Scientist: The target is vanillate O-demethylase oxidoreductase from Enterobacterales. Its site combines a helix bearing two phenylalanines with neighbouring strands and loops, and the binder is a nanobody.

The target sequence: MEEYRWSPSQFVFERFTPAAENNTAAKNAFYIELASSGQRLQVAADQTIAQVLQHAGVEVVLSCEQGMCGSCITGVLDGLPEHRDSVLTAEEKAGNDQITLCCSRAKSPLLVLDL

The starting nanobody: QVQLVESGGGLVQAGDSLRLSCAASGRNFSILIMAWFRQAPGKEREFVAAIYWTKGRTYYADSVRGRFTISKDNAKNTVNLRMNSLKSEDTAIYYCAAEVLEYDDSGDTFEELVYWGQGTQVTVSS

Predicted complex (target, then binder):
């Protein structure tokens, strides 16, 4: 089942095809993008990344959901996280290549997640 | 409103190199991704390369991987395409494209939009 994978270049191409009116979002919202599929989702101010992923049918491993365990740590391929967890070390947070899906947000308008 | 202006196209010989640039200008916008596409006469527009704006993650079409390099200059809102080892098959109009967030004057809301440049001709003679 895992032997066939979509090319990342296909997902970037789809973003640049002509499309209907794009989404409008309020401040404090941001976008996440799944690297494996190119799927892009909006995370509103009152939502967590984990909630948005689960609502979209994406499998997410959650344990504490409060930023105190490592179950939801996920790779960040592009973008700048806004870290709100108590699991990553200061050095790990400064590297900005990981994020806790259950509590953290974004300082950049887009996060590309290794999912 | 965002405008994209390509430059650097021209006529070169096979095996030569060429550098394209595309500058994004406008008010109250943030770039998410910039990309290059190309279209040869009588063919469909095809993807060439893309770069994510925050940390510079890149993607290339298989036909140009290893020969073309996409890069960015965040301070100038400019994307570049260095094309090495050009072939006659690379002859096309090259288009710059950008996916951006465009903010209202108060910064309270934004809209995701895609903009295209006018294109710049690259011709590779044998």
């Amino acid at each position: 089942m895992e032997e066939y994978r979509w090319s990342p270049s296909q997902f970037v191409f789809e973003r640049f095809t002509p499309a209907a009116e794009n989404n409008t979002a309020a401040k404090n919202a941001f976008y996440i993008e799944l690297a494996s599929s190119g799927q892009r989702l909006q995370v509103a101010a009152d939502q967590t990344i984990a909630q948005v992923l689960q609502h979209a049918g994406v499998e997410v491993v959650l344990s504490c959901e409060q930023g105190m365990c490592g179950s939801c740590i996920t790779g960040v391929l592009d973008g700048l996280p806004e870290h709100r967890d108590s699991v990553l070390t200061a050095e790990e947070k400064a590297g900005n290549d990981q994020i806790t899906l259950c509590c953290s947000r974004a300082k950049s308008p887009l996060l590309v997640l290794d999912l | 409103q965002v405008q994209l202006v390509e430059s650097g196209g021209g006529l070169v010989q096979a095996g030569d190199s060429l550098r394209l640039s595309c500058a994004a200008s406008g008010r109250n916008f943030s770039i998410l991704i910039m990309a290059w596409f190309r279209q040869a006469p009588g063919k469909e527009r095809e993807f060439v390369a893309a770069i994510y704006w925050t940390k510079g993650r890149t993607y290339y079409a298989d036909s140009v991987r290893g020969r073309f390099t996409i890069s960015k200059d965040n301070a100038k809102n400019t994307v570049n395409l260095r094309m090495n080892s050009l072939k006659s098959e690379d002859t096309a109009i090259y288009y710059c494209a950008a996916e951006v967030l465009e903010y209202d004057d108060s910064g309270d809301t934004f809209e995701e939009l895609v903009y295209w440049g006018q294109g710049t001709q690259v011709t590779v003679s044998s």

Colleague: Every structure and effect we discuss comes from computational prediction, with nothing measured. Numbering runs sequentially along each chain, without an antibody scheme. Each variant mutates the template, meaning the best nanobody so far.

Scientist: In CDR2, K55 touches target D78 and hydrogen-bonds to it and to N96. Does K55→R make the nanobody bind better?

Colleague: Yes, predicted binding goes up, and this becomes the template. Arginine keeps those bonds, adds others to the backbone of target G79 and G95, and forms a salt bridge with D97. Its broad, charged tip probably suits these oxygen-rich loops.

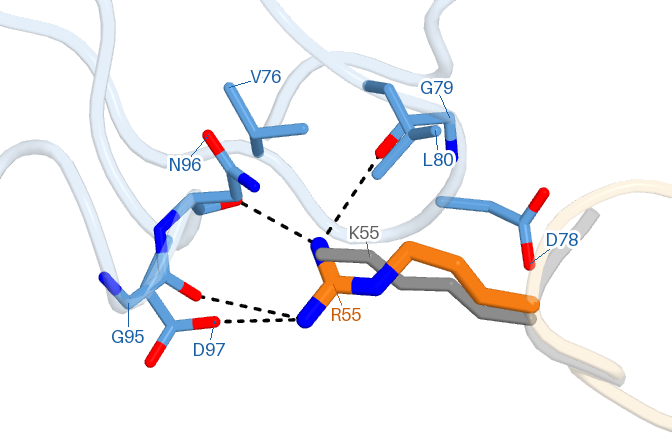
K55→R near target D78, G79 and G95 to D97, with the old side chain gray, the new orange and target residues blue. Dashes in these pictures mark polar contacts in a single prediction; the text counts only contacts that most of the models share.

Scientist: D108 in CDR3 pairs backbones with target K27. Does D108→S improve affinity?

Colleague: No, predicted affinity is steady, so the template stays. Serine makes the same backbone hydrogen bond, which suggests the side chain matters little.

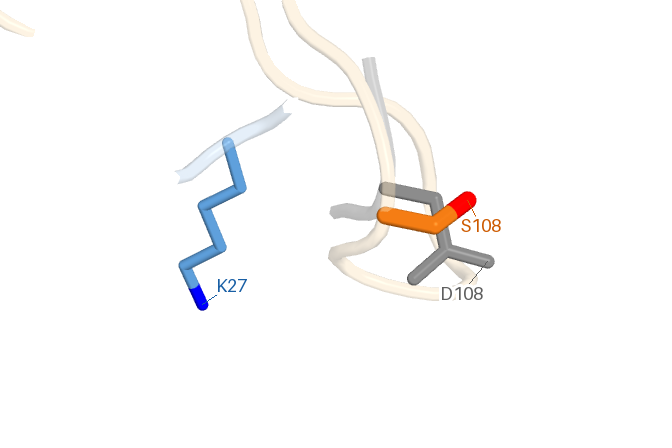
D108→S beside target K27.

Scientist: A97 in CDR3 rests against target F16. Should I expect A97→P to boost binding?

Colleague: No, expect no real change, and alanine stays. Proline still meets F16, while binder Y59 gains contact with target W6. Either compact side chain seems to fit.

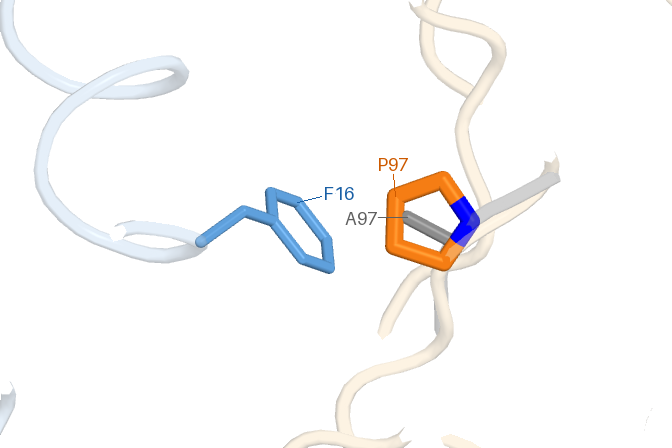
A97→P beside target F16.

Scientist: L32 in CDR1 lies against target P109 and L110. Does the L32→P variant bind more tightly or more loosely than the template?

Colleague: Far more loosely, the prediction says. Proline keeps only target L110, and contacts shift elsewhere, with binder F47 leaving target S9 and V12. Proline may distort the loop as well as shortening its reach.

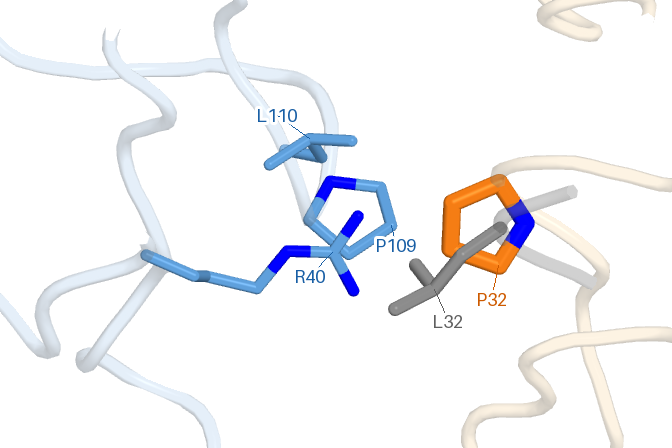
L32→P near target P109 and L110.

Scientist: R57 in CDR2 touches target L77 and D78, and its backbone bonds to D78. Does R57→W lose or gain affinity?

Colleague: It loses a great deal of predicted affinity. The variant cannot be placed reliably, so there are no new contacts to explain why.

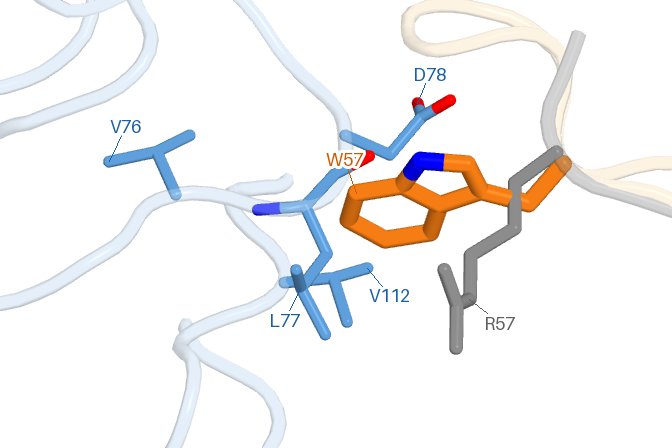
R57→W laid onto the earlier design's pose, near target L77 and D78.

Scientist: Y52 in CDR2 hydrogen-bonds to target E33 and nestles against D78, L110 and V112. Does Y52→F make binding better?

Colleague: No, it is predicted to bind far worse, with no trustworthy arrangement of the complex. Phenylalanine lacks only the hydroxyl, so losing the bond to E33 is the likely cause.

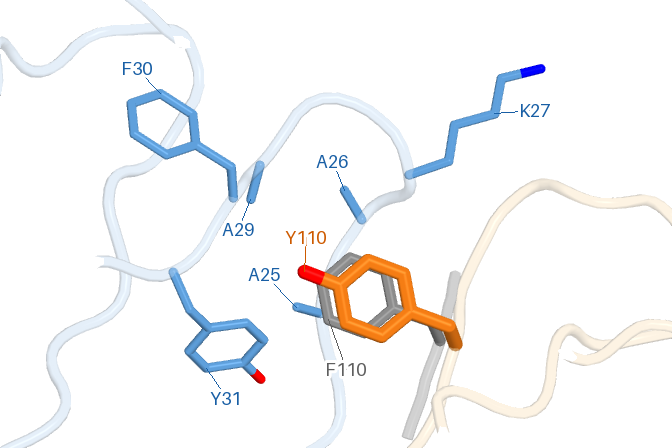
Y52→F near target E33, D78, L110 and V112.

Scientist: That takes one mutation out of turn, since F110→Y comes just before it on the same template. F110 in CDR3 pairs backbones with target A25 and touches A25, A29 and Y31. Does F110→Y improve affinity?

Colleague: No, computed affinity holds steady, and phenylalanine stays. Tyrosine keeps the backbone bond and lies against target A25, A26, K27 and Y31. Either aromatic ring appears to cover this surface.

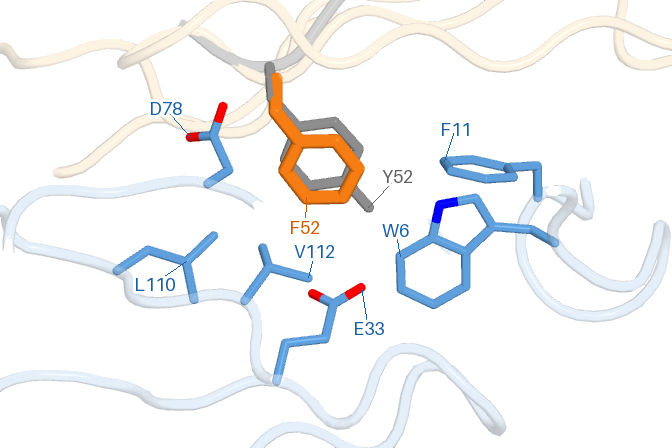
F110→Y near target A25, A26, K27 and Y31.

Scientist: Binder R57 still sits against target L77 and D78. Should I expect a boost from R57→K?

Colleague: No, expect a decline. Lysine keeps the charge, the neighbours and the backbone bond to D78, so the contacts do not explain it.

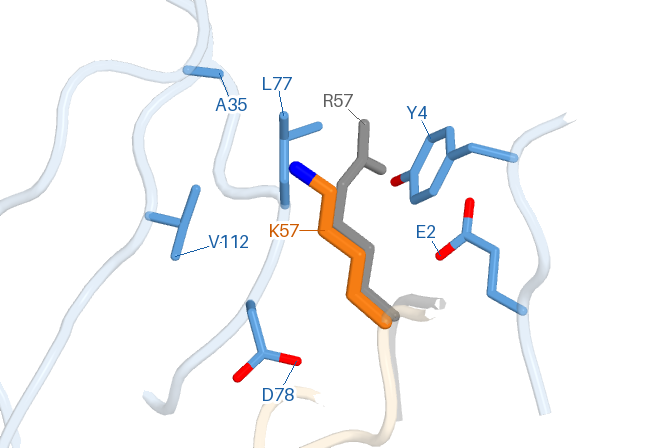
R57→K near target L77 and D78.

Scientist: E112 in CDR3 forms a salt bridge with target R40. Does E112→L bind more tightly or more loosely?

Colleague: More tightly in the prediction, and it becomes the template. Leucine gives up the bridge but meets target Y31 and pairs backbones with N23, while binder E99 leaves target R15. Nonpolar contact and backbone pairing seem worth more here than the charge.

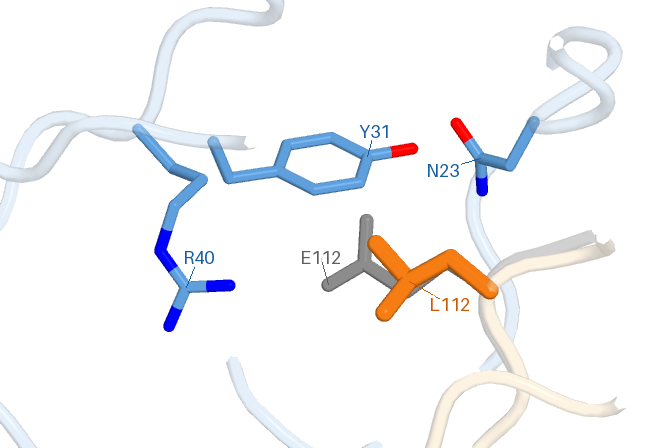
E112→L among target N23, Y31 and R40.

Scientist: E99 in CDR3 has its own salt bridge with target R40. Does E99→D lose or gain affinity?

Colleague: It loses predicted affinity. Aspartate keeps the bridge and touches target F16, but binder R55 loses its bond to target G79, and binder R57 lets go of D78. The shorter side chain may pull the nanobody out of position.

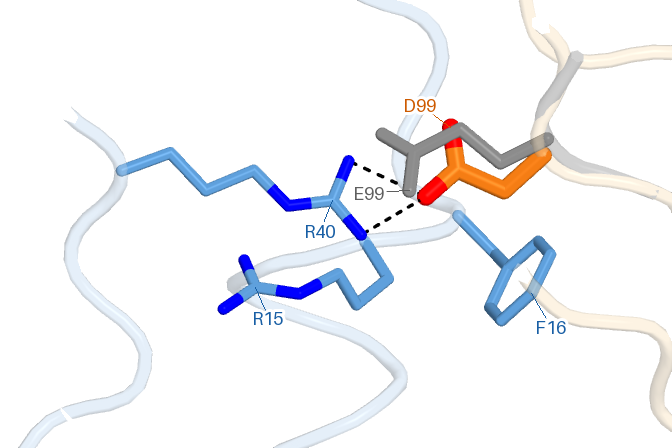
E99→D near target R15, F16 and R40.

Scientist: Binder L112 now touches target Y31 and pairs with N23. Does L112→I make binding better?

Colleague: No, modelled binding is worse. Isoleucine still reaches Y31, but its backbone bonds to target N22 instead, and binder F110 loses target A26 and K27. Branching close to the backbone may disturb the pairing.

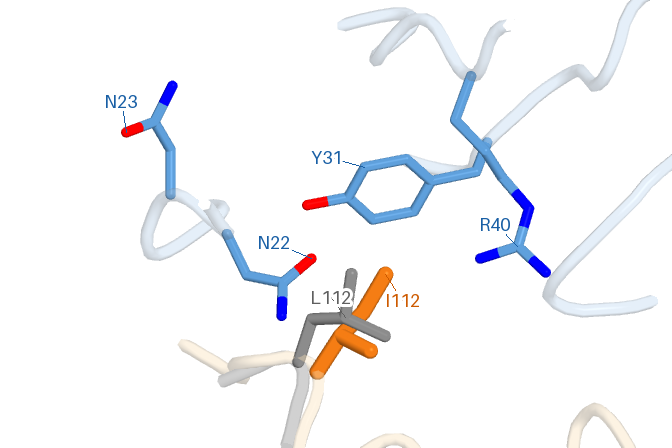
L112→I near target N22, N23 and Y31.

Scientist: T58 in CDR2 and E102 in CDR3 have no lasting target contact, while binder D108 pairs with target K27. Should I expect T58→L, E102→D and D108→S together to boost binding?

Colleague: Yes, a boost is expected, and all three enter the template. Binder L58 pairs backbones with target Y4, binder D102 stays unengaged, and binder S108 keeps its bond. Framework W116 loses a hydrogen bond to target F16. The new pairing might help, but no single mutation can take the credit.

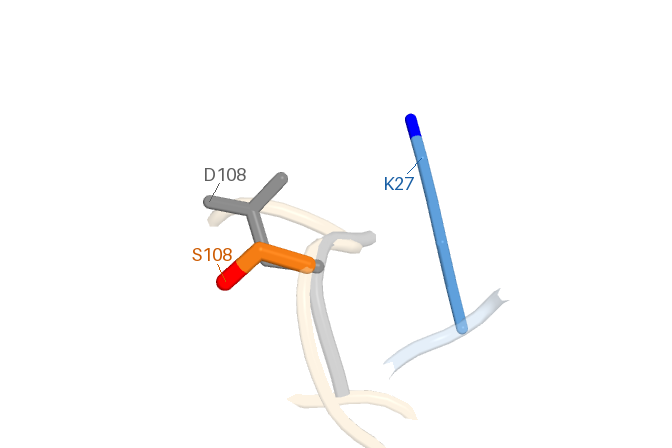
D108→S beside target K27.

Scientist: E111 in CDR3 leans on target N23 and T24. Does E111→N improve affinity?

Colleague: No, predicted affinity drops. Asparagine hydrogen-bonds to T24 and the framework gains helix contacts, but binder L112 loses its hold on N23. The new bonds apparently fail to repay the lost pairing next door.

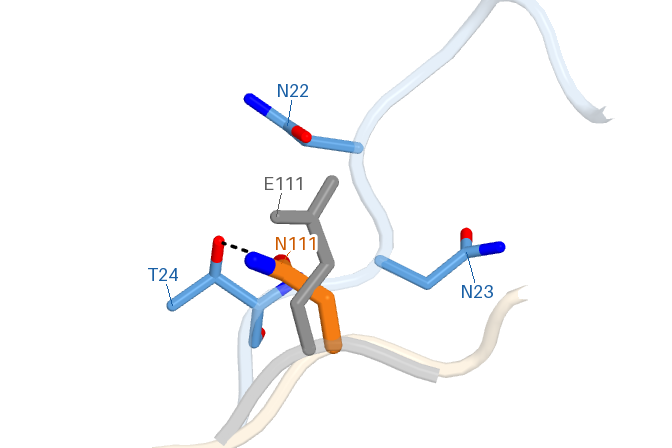
E111→N near target N22, N23 and T24.

Scientist: Binder F110 now covers target A25, A26, K27, A29 and Y31. Does F110→I bind more tightly or more loosely?

Colleague: More loosely, as modelled. Isoleucine keeps the backbone bond but touches only A25. It probably lacks the reach of a ring.

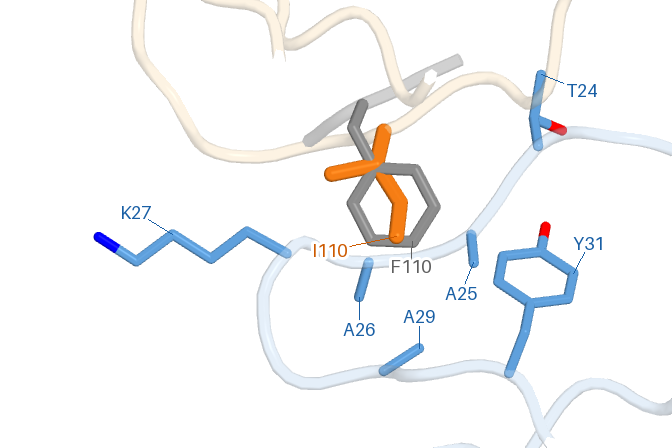
F110→I near target A25, A29 and Y31.

Scientist: Binder L112 contacts target N23 and Y31. Does the reversal L112→E lose or gain affinity on this template?

Colleague: It loses computed affinity. The salt bridge to target R40 returns, while the N23 pairing and Y31 contact vanish, supporting the earlier reading of that trade.

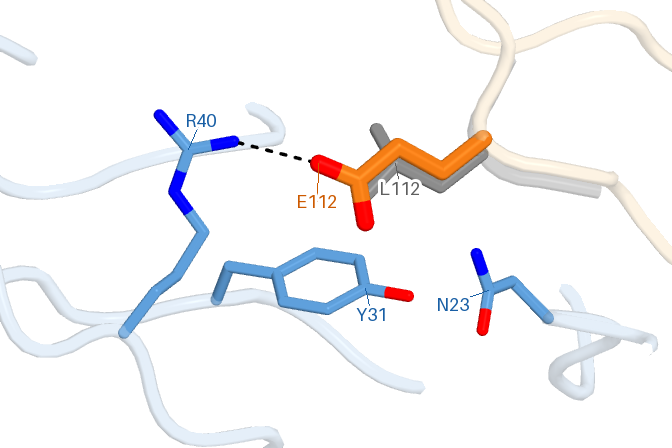
L112→E among target N23, Y31 and R40.

Scientist: Binder Y52 still hydrogen-bonds to target E33. Does Y52→F make this newer template bind better?

Colleague: No, predicted binding is worse. This time the ring stays against target E33, D78, L110 and V112, but the hydrogen bond is gone, which again points to the hydroxyl.

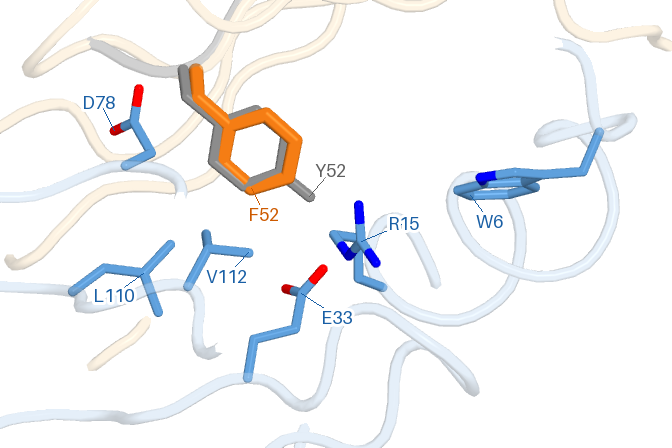
Y52→F near target E33, D78, L110 and V112.

Scientist: Binder F110 spans the target patch from A25 to Y31. Does F110→L improve affinity?

Colleague: No, predicted affinity drops sharply. Like isoleucine, leucine retains only the contact and backbone bond with A25, suggesting that being hydrophobic is not enough. The nanobody also gains contacts with target F11 and F13, but why leucine fares worse than isoleucine is unclear.

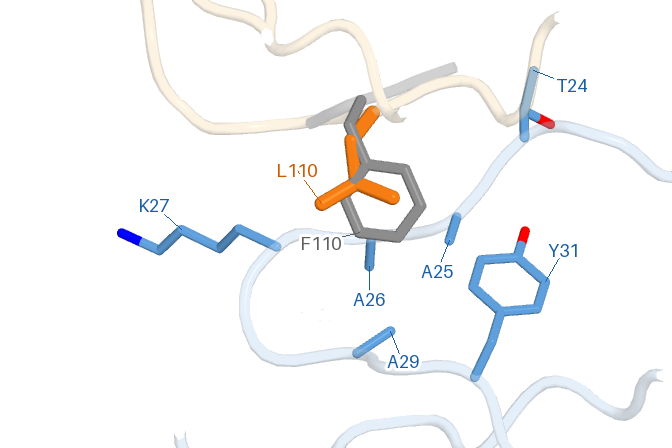
F110→L near target A25, A29 and Y31.

Scientist: Which design is best overall?

Colleague: The one carrying K55→R, T58→L, E102→D, D108→S and E112→L. It is predicted to bind far better than the start, with a confidently modelled interface.

Its sequence: QVQLVESGGGLVQAGDSLRLSCAASGRNFSILIMAWFRQAPGKEREFVAAIYWTRGRLYYADSVRGRFTISKDNAKNTVNLRMNSLKSEDTAIYYCAAEVLDYDDSGSTFELLVYWGQGTQVTVSS

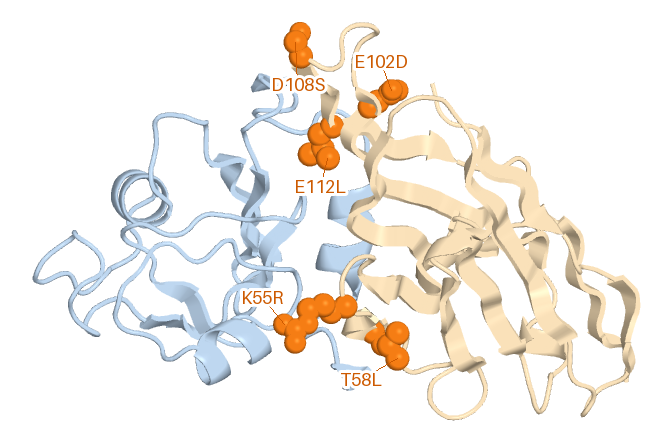
The final complex, with the target pale blue, the binder pale orange and the side chains that differ from the start as orange spheres.

Scientist: What does this target want from a binder?

Colleague: In CDR2, the predictions favor tyrosine at 52 to bond with target E33, arginine at 55 for the loop around target D97, and arginine at 57 beside target D78. The best design also pairs the backbone at 58 with target Y4 and surrounds target F16 with nonpolar side chains, including binder I33, F37 and W116.

In CDR3, they favor glutamate at 99 for target R40, then an aromatic ring at 110, glutamate at 111 and leucine at 112. That stretch covers target Y31 and pairs backbones with N23 and A25.

They disfavor proline in place of binder L32, removing the hydroxyl at 52 or the ring at 110, and trading backbone pairing for a polar side-chain contact. Even close substitutes, such as lysine at 57, aspartate at 99 and isoleucine at 112, weaken predicted binding.